Minibinder variants against a bacterial GNAT family N-acetyltransferase

Target, a bacterial GNAT family N-acetyltransferase or one domain of it: MELWAITDRSRREVMEFLARQWGSDVMVSGGRSIRLTGLDGFAAVEDGTVTGAVTFLVEGEECEVVSLDSVNENRGTGSALLSAAVSAAKGKGCHMVYLYTTNDNARAMRFYQKRGFDMAAFFRGAVERARKIKPEILLTGEDGIPIRHEIRFERLL

Starting minibinder, 74 residues: QEFKIRFLDNYDEEELEELLEEIVRFRRENPELDDEDAYERFRDEYRDRYPGFSDNDFILAFFYAAIYLREQNR

Computed backbone of the complex, before any changes:
Amino acid sequence: MELWAITDRSRREVMEFLARQWGSDVMVSGGRSIRLTGLDGFAAVEDGTVTGAVTFLVEGEECEVVSLDSVNENRGTGSALLSAAVSAAKGKGCHMVYLYTTNDNARAMRFYQKRGFDMAAFFRGAVERARKIKPEILLTGEDGIPIRHEIRFERLL
Amino acid sequence: QEFKIRFLDNYDEEELEELLEEIVRFRRENPELDDEDAYERFRDEYRDRYPGFSDNDFILAFFYAAIYLREQNR
Repeated sequence: MELWAITDRSRREVMEFLARQWGSDVMVSGGRSIRLTGLDGFAAVEDGTVTGAVTFLVEGEECEVVSLDSVNENRGTGSALLSAAVSAAKGKGCHMVYLYTTNDNARAMRFYQKRGFDMAAFFRGAVERARKIKPEILLTGEDGIPIRHEIRFERLL
Repeated sequence: QEFKIRFLDNYDEEELEELLEEIVRFRRENPELDDEDAYERFRDEYRDRYPGFSDNDFILAFFYAAIYLREQNR
């Protein structure tokens, strides 16, 4: 297994992975569009293929984790990618890391809360508004739960 | 089973090996620290010794070694 910093050279491969996972190179969360190109991040690579990535955006003293994805759940890759992003944010002087997940994604909520994130805000209907910008967002998640709302999670550093 | 880190193309392979060996030694000497606390301690003591690495590549090397050590223990 390899880990990459997201650089100009590795960015194409990472962006292709993220586009496959998310349907485009644009993420819509917290009421804004964020283009994944140009973000800092890290990627996990196996046999020449990207298998996970974290992207993040530092603005002042706050960091948003914009995306976190991993296909190999039994290796702790997602946890290592998140910890690397948090460590990078600390090194840049951030005092808080935040992210958004959707109401259907109980697995993500469990994952982040186990890692020091707490629920900070609920945004009723945020996903329905996001579909106006990104129509490829699925209507339902795993187990058929309608995807309608965002929850903001925060971790103080 | 070879693990390779892909960094920027212009890194020195011998210096990278020295860094990885130092990280492994540090983790073995401090097994009680979680990954983030271990990184902060390591950075505070060793960052200045490896000025050829960007901050992101230094972080990457540390967390690569953490995954590597877990896989060795499986």

The site on the target included strand residues L3, W4, A5 and F42 and a helix face carrying A80, S83, A84 and S87. Charged target residues, among them R9, E13, K90 and R155, lay around it. All structures and outcomes were computed rather than measured, with the effect of each change inferred from a prediction of the interface. Each variant was made from the best design up to that point, called the working design, and compared with it.

The first variant carried F63Y, in binder helix 4. F63 had no assignable contacts, because the starting design could not be placed reliably on the target. Computed binding went up, and the replacement was kept. Y63 rested against target S83 and A84 and hydrogen-bonded to S87. The added hydroxyl probably gave the ring a specific anchor on this partly polar helix face.

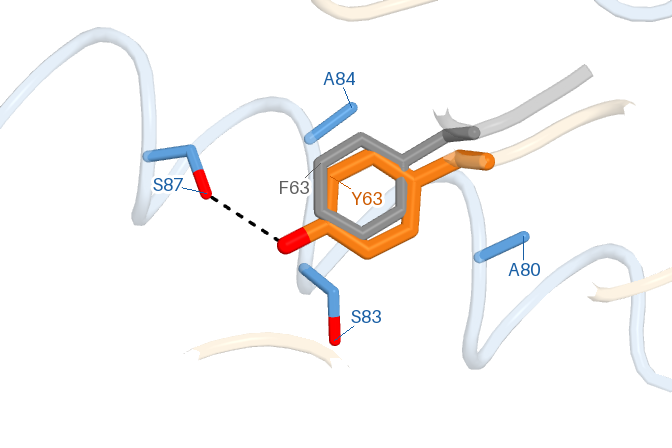
F63Y with target A80, S83, A84 and S87, showing the old side chain in gray, the new one in orange and target residues in blue. Dashes in these pictures mark polar contacts in a single prediction; the text counts only contacts that most of the models share.

R70Q changed a helix 4 arginine that only grazed target G76. The variant underperformed the working design in silico by a wide margin and was dropped. It had no dependable placement on the target, a loss that the arginine's marginal contact did not explain.

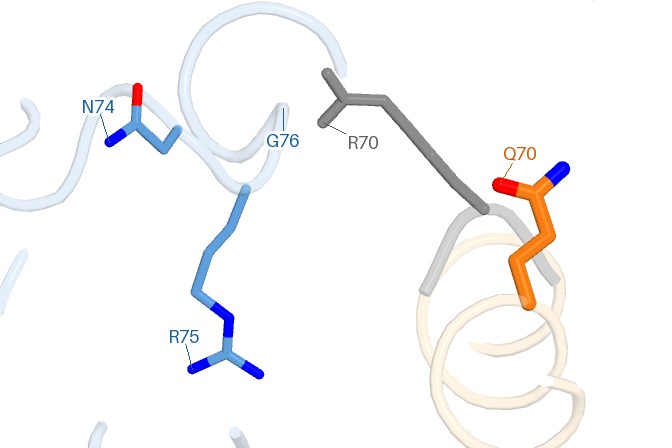
R70Q laid onto the earlier design's pose, with target N74, R75 and G76.

L60N replaced a helix 4 leucine that sat against target L3, W4, A5 and F42. Computed binding went down steeply, so leucine stayed. The binder's position became uncertain, probably because a polar amide is costly to bury against such nonpolar side chains.

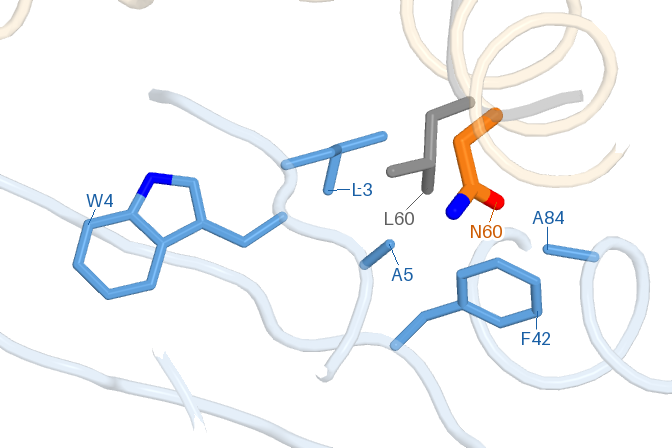
L60N laid onto the earlier design's pose, with target L3, W4, A5, F42 and A84.

L60Y put tyrosine in place of the same leucine, on the patch around target W4 and F42. This variant underperformed in silico and was set aside. Y60 touched target W4, A5, F42 and A43 and hydrogen-bonded to the A43 backbone, but did not reach L3. The binder shifted, separating its L8 from target R9 and S10 and costing its E40 the close packing with target K90. The larger ring seemed to gain its hydrogen bond at the expense of the overall fit.

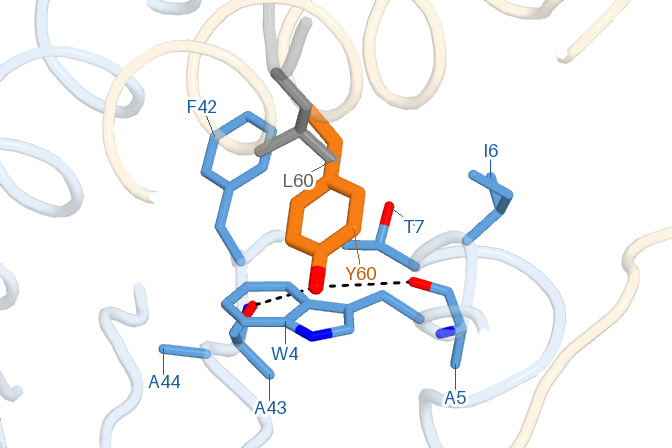
L60Y with target W4, A5, F42, A43 and their neighbours.

In binder helix 3, E36L replaced a glutamate that lay against target S83 and V86, hydrogen-bonded to S83 and formed a salt bridge with R155. The result was a large drop in computed binding, and E36 was retained. No reliable complex emerged. Leucine can make neither polar interaction, which was the likely cause.

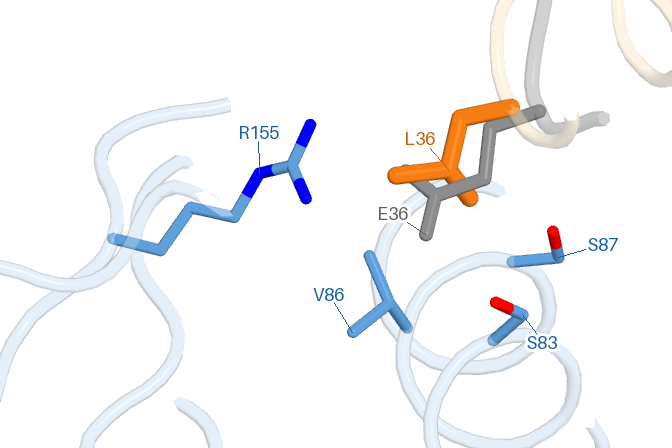
E36L with target S83, V86, S87 and R155.

E40R and I67M were made together. E40, in helix 3, had rested against target K90 in a salt bridge, while I67, in helix 4, had touched target M1 and A80. The pair greatly underperformed the working design in silico, and neither was kept. The new contacts could not be determined. Repulsion between arginine and target K90 was a plausible reason, but its effect could not be separated from that of the methionine.

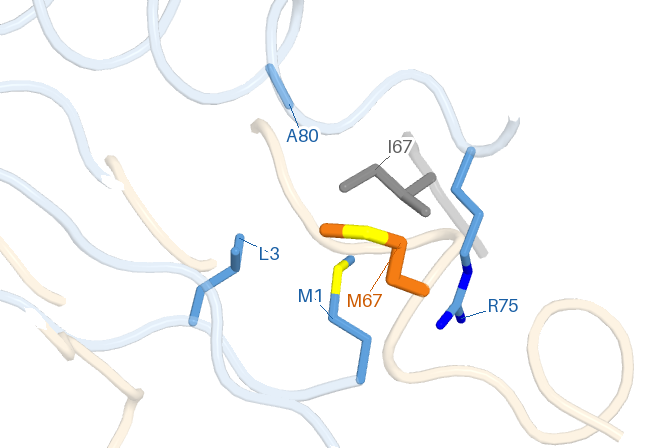
I67M laid onto the earlier design's pose, with target M1, L3, R75 and A80.

I67L changed only the isoleucine beside target M1 and A80. It outperformed the working design in silico and was carried forward with F63Y. L67 kept those partners and also reached target L3, while binder Y64 gained contact with target E2. Leucine branches farther from the backbone than isoleucine, which may have suited both this nonpolar surface and the binder's helix.

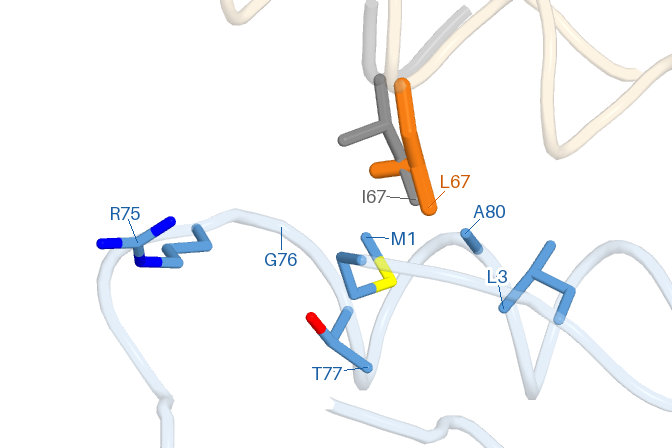
I67L with target M1, L3, A80 and nearby residues.

The next variant combined F7A and E40D. F7, in helix 1, had only brushed target L3, and E40 had both packed and paired its charge with target K90. Computed binding went up, and both replacements joined the working design. A7 lightly touched target T7, and D40 held the salt bridge without the packing. Removing a little-used ring may have helped, as may shortening the acid, but neither was tested alone.

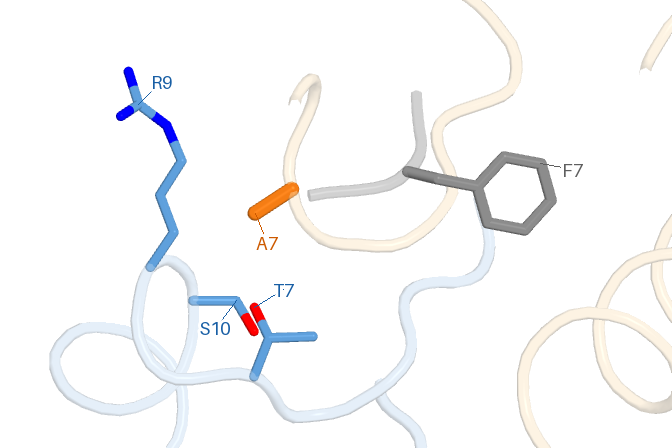
F7A with the old binder laid onto the new pose, beside target T7, R9 and S10.

I59Y and Y64H both altered helix 4. I59 had nestled among target F42, A84, S87 and A88, and Y64 had lain against target E2 and L3. In silico the variant underperformed severely, and it was discarded. It lacked a well-defined binding position. Tyrosine may have been too large for the space at 59, or histidine may have covered target L3 less well, and the two effects could not be told apart.

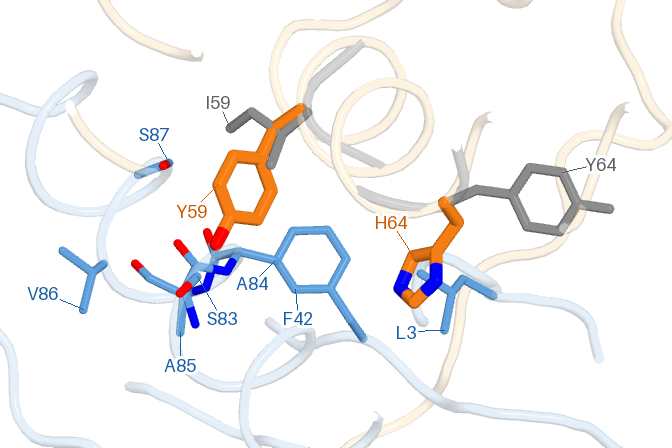
I59Y and Y64H laid onto the earlier design's pose, with target L3, F42 and S83 through S87.

E36L was then tried on the updated working design, where E36 still engaged target S83, V86 and R155. Computed binding went down, though less than before, and the glutamate remained. This time the complex held, with L36 against target S83 and V86 but without the hydrogen bond or salt bridge. Binder D40 gained packing with target K90, while binder D9 lost it with target R9. The intervening replacements apparently cushioned the loss of the polar interactions.

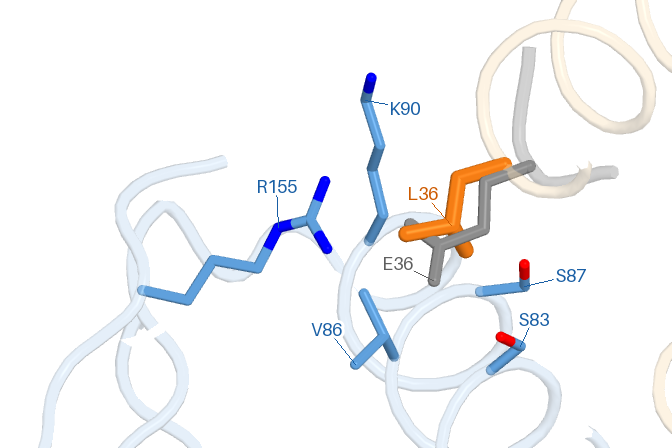
E36L with target S83, V86, S87, K90 and R155.

L60F exchanged the leucine facing target L3, W4, A5 and F42 for phenylalanine. The working design outperformed this variant in silico and stayed in place. F60 touched the same residues, so the contacts alone did not explain the decline. Taken with L60Y, it suggested that an aromatic ring was too bulky here.

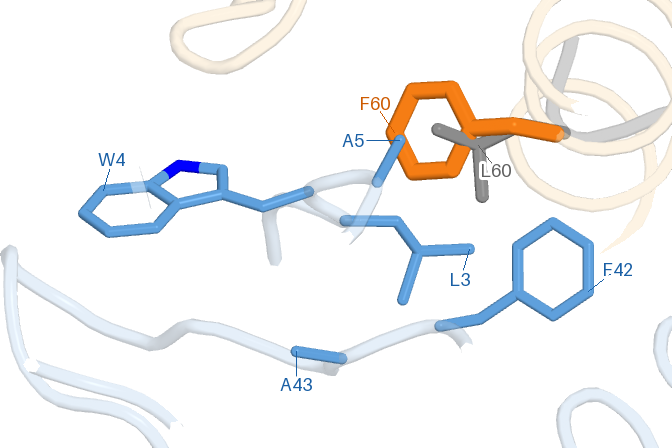
L60F with target L3, W4, A5, F42 and A43.

E36D was paired with the reversion Y63F. E36 had bonded to target S83 and R155 and touched V86, while Y63 had covered target S83 and A84 and bonded to S87. Computed binding fell sharply, and both replacements were rejected. The binder could no longer be placed with confidence. Losing the hydroxyl was a likely contributor, given the first variant, although aspartate's shorter reach may also have mattered.

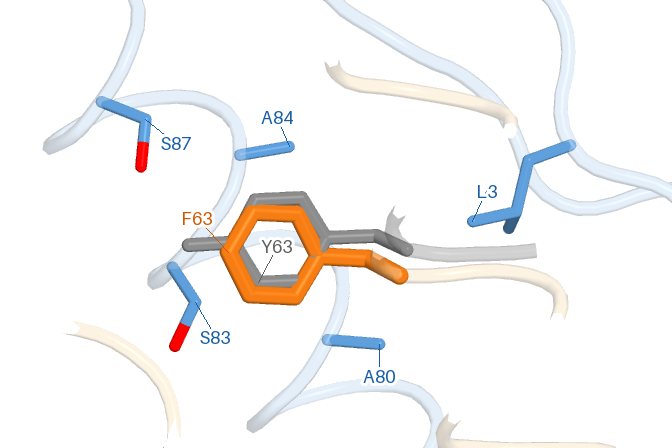
Y63F with target L3, A80, S83, A84 and S87.

L60A shortened the leucine that contacted target L3, W4, A5 and F42. The variant outperformed the working design in silico by a wide margin and took its place. A60 kept the same partners. Binder Y63 gained contact with target L3 and binder Y64 with target W4, while binder L67 lost target M1. A methyl group probably let helix 4 settle closer to the strand while keeping the contact nonpolar, a reading that also fitted the losses with asparagine and the aromatic rings.

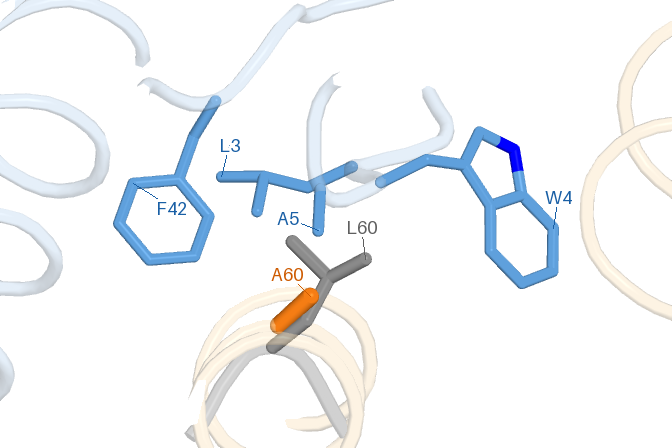
L60A with target L3, W4, A5 and F42.

G52E changed a binder loop glycine that had no consistent contact with the target. Computed binding was essentially unchanged, and glycine was kept. E52 likewise found no lasting partner, which probably explained the neutral result, although binder L8 picked up a contact with target W4.

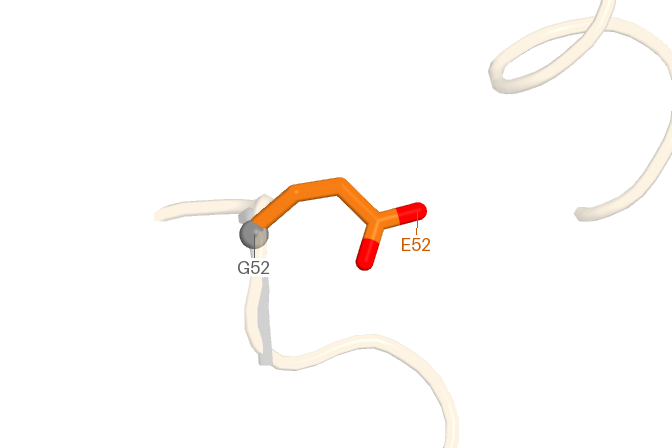
G52E, with no target residue close enough to be drawn.

N10E and N56S came together. N10, in a binder loop, made no persistent contact, and N56, in helix 4, leaned on target F42. The variant performed about level with the working design in silico and was not adopted. E10 stayed unengaged, and S56 only skimmed target A5 and F42, suggesting that the asparagine's contact contributed little.

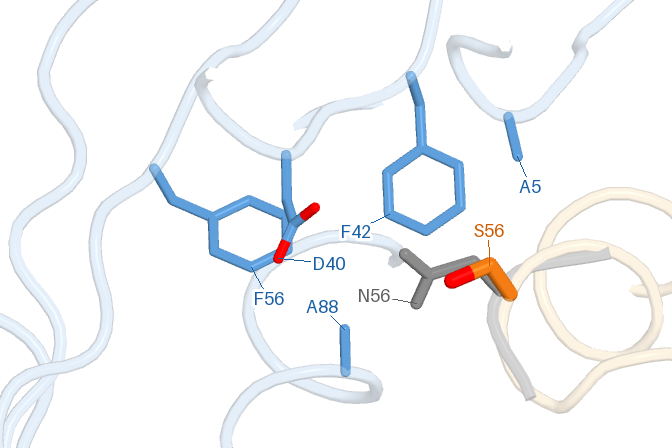
N56S with target A5, D40, F42 and A88 among the residues drawn.

R43Y replaced a helix 3 arginine that had no regular partner on the target. Computed binding stayed about the same, and the working design was left as it was. Y43 formed no stable contact either, so the position appeared to lie outside the interface.

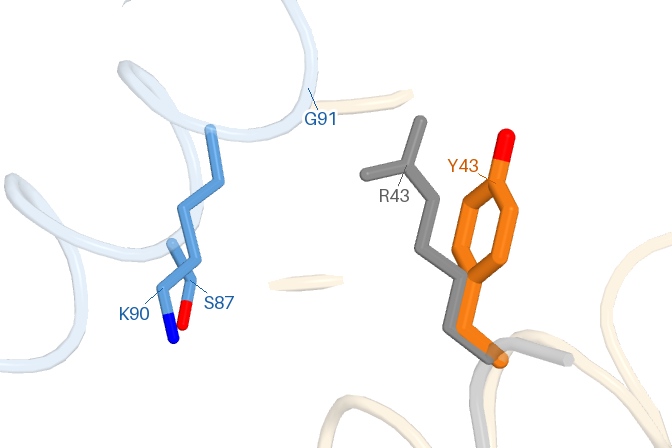
R43Y with target S87, K90 and G91.

The best design overall was the L60A variant, which also carried F7A, E40D, F63Y and I67L. It far outperformed the starting design in silico, and its interface was predicted with confidence.

Final sequence: QEFKIRALDNYDEEELEELLEEIVRFRRENPELDDEDAYDRFRDEYRDRYPGFSDNDFIAAFYYAALYLREQNR

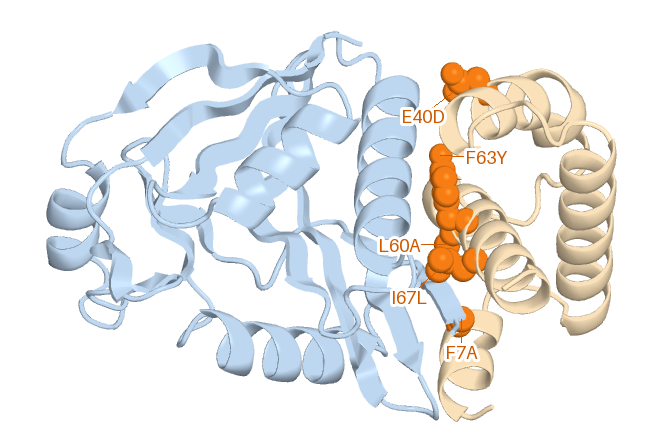
The whole final complex, with the target in pale blue, the binder in pale orange and side chains that differ from the start as orange spheres.

The predictions favored a binder whose helix 4 fitted closely over the target's L3, W4, A5 and F42 patch and the adjacent helix. Binder position 60 did best with a small nonpolar side chain, 63 with a tyrosine able to hydrogen-bond to target S87, and 67 with leucine against target L3 and A80. Binder I59 and Y64 completed this surface, though they were only changed together. On helix 3, the predictions favored glutamate at 36 for target S83 and R155, and the better designs kept an acid at 40 opposite target K90. In the final model, binder F3, K4, A7 and L16 also gathered around target W4, and binder R6 and D9 formed salt bridges with target E13 and R9, respectively. Of those binder positions, only 7 was varied.

The predictions disfavored asparagine or an aromatic ring at binder position 60, leucine at 36, phenylalanine at 63 and, for unclear reasons, glutamine in place of R70. They also disfavored E40R with I67M, and I59Y with Y64H, as pairs. The replacements tried at binder positions 10, 43, 52 and 56 made little difference to computed binding.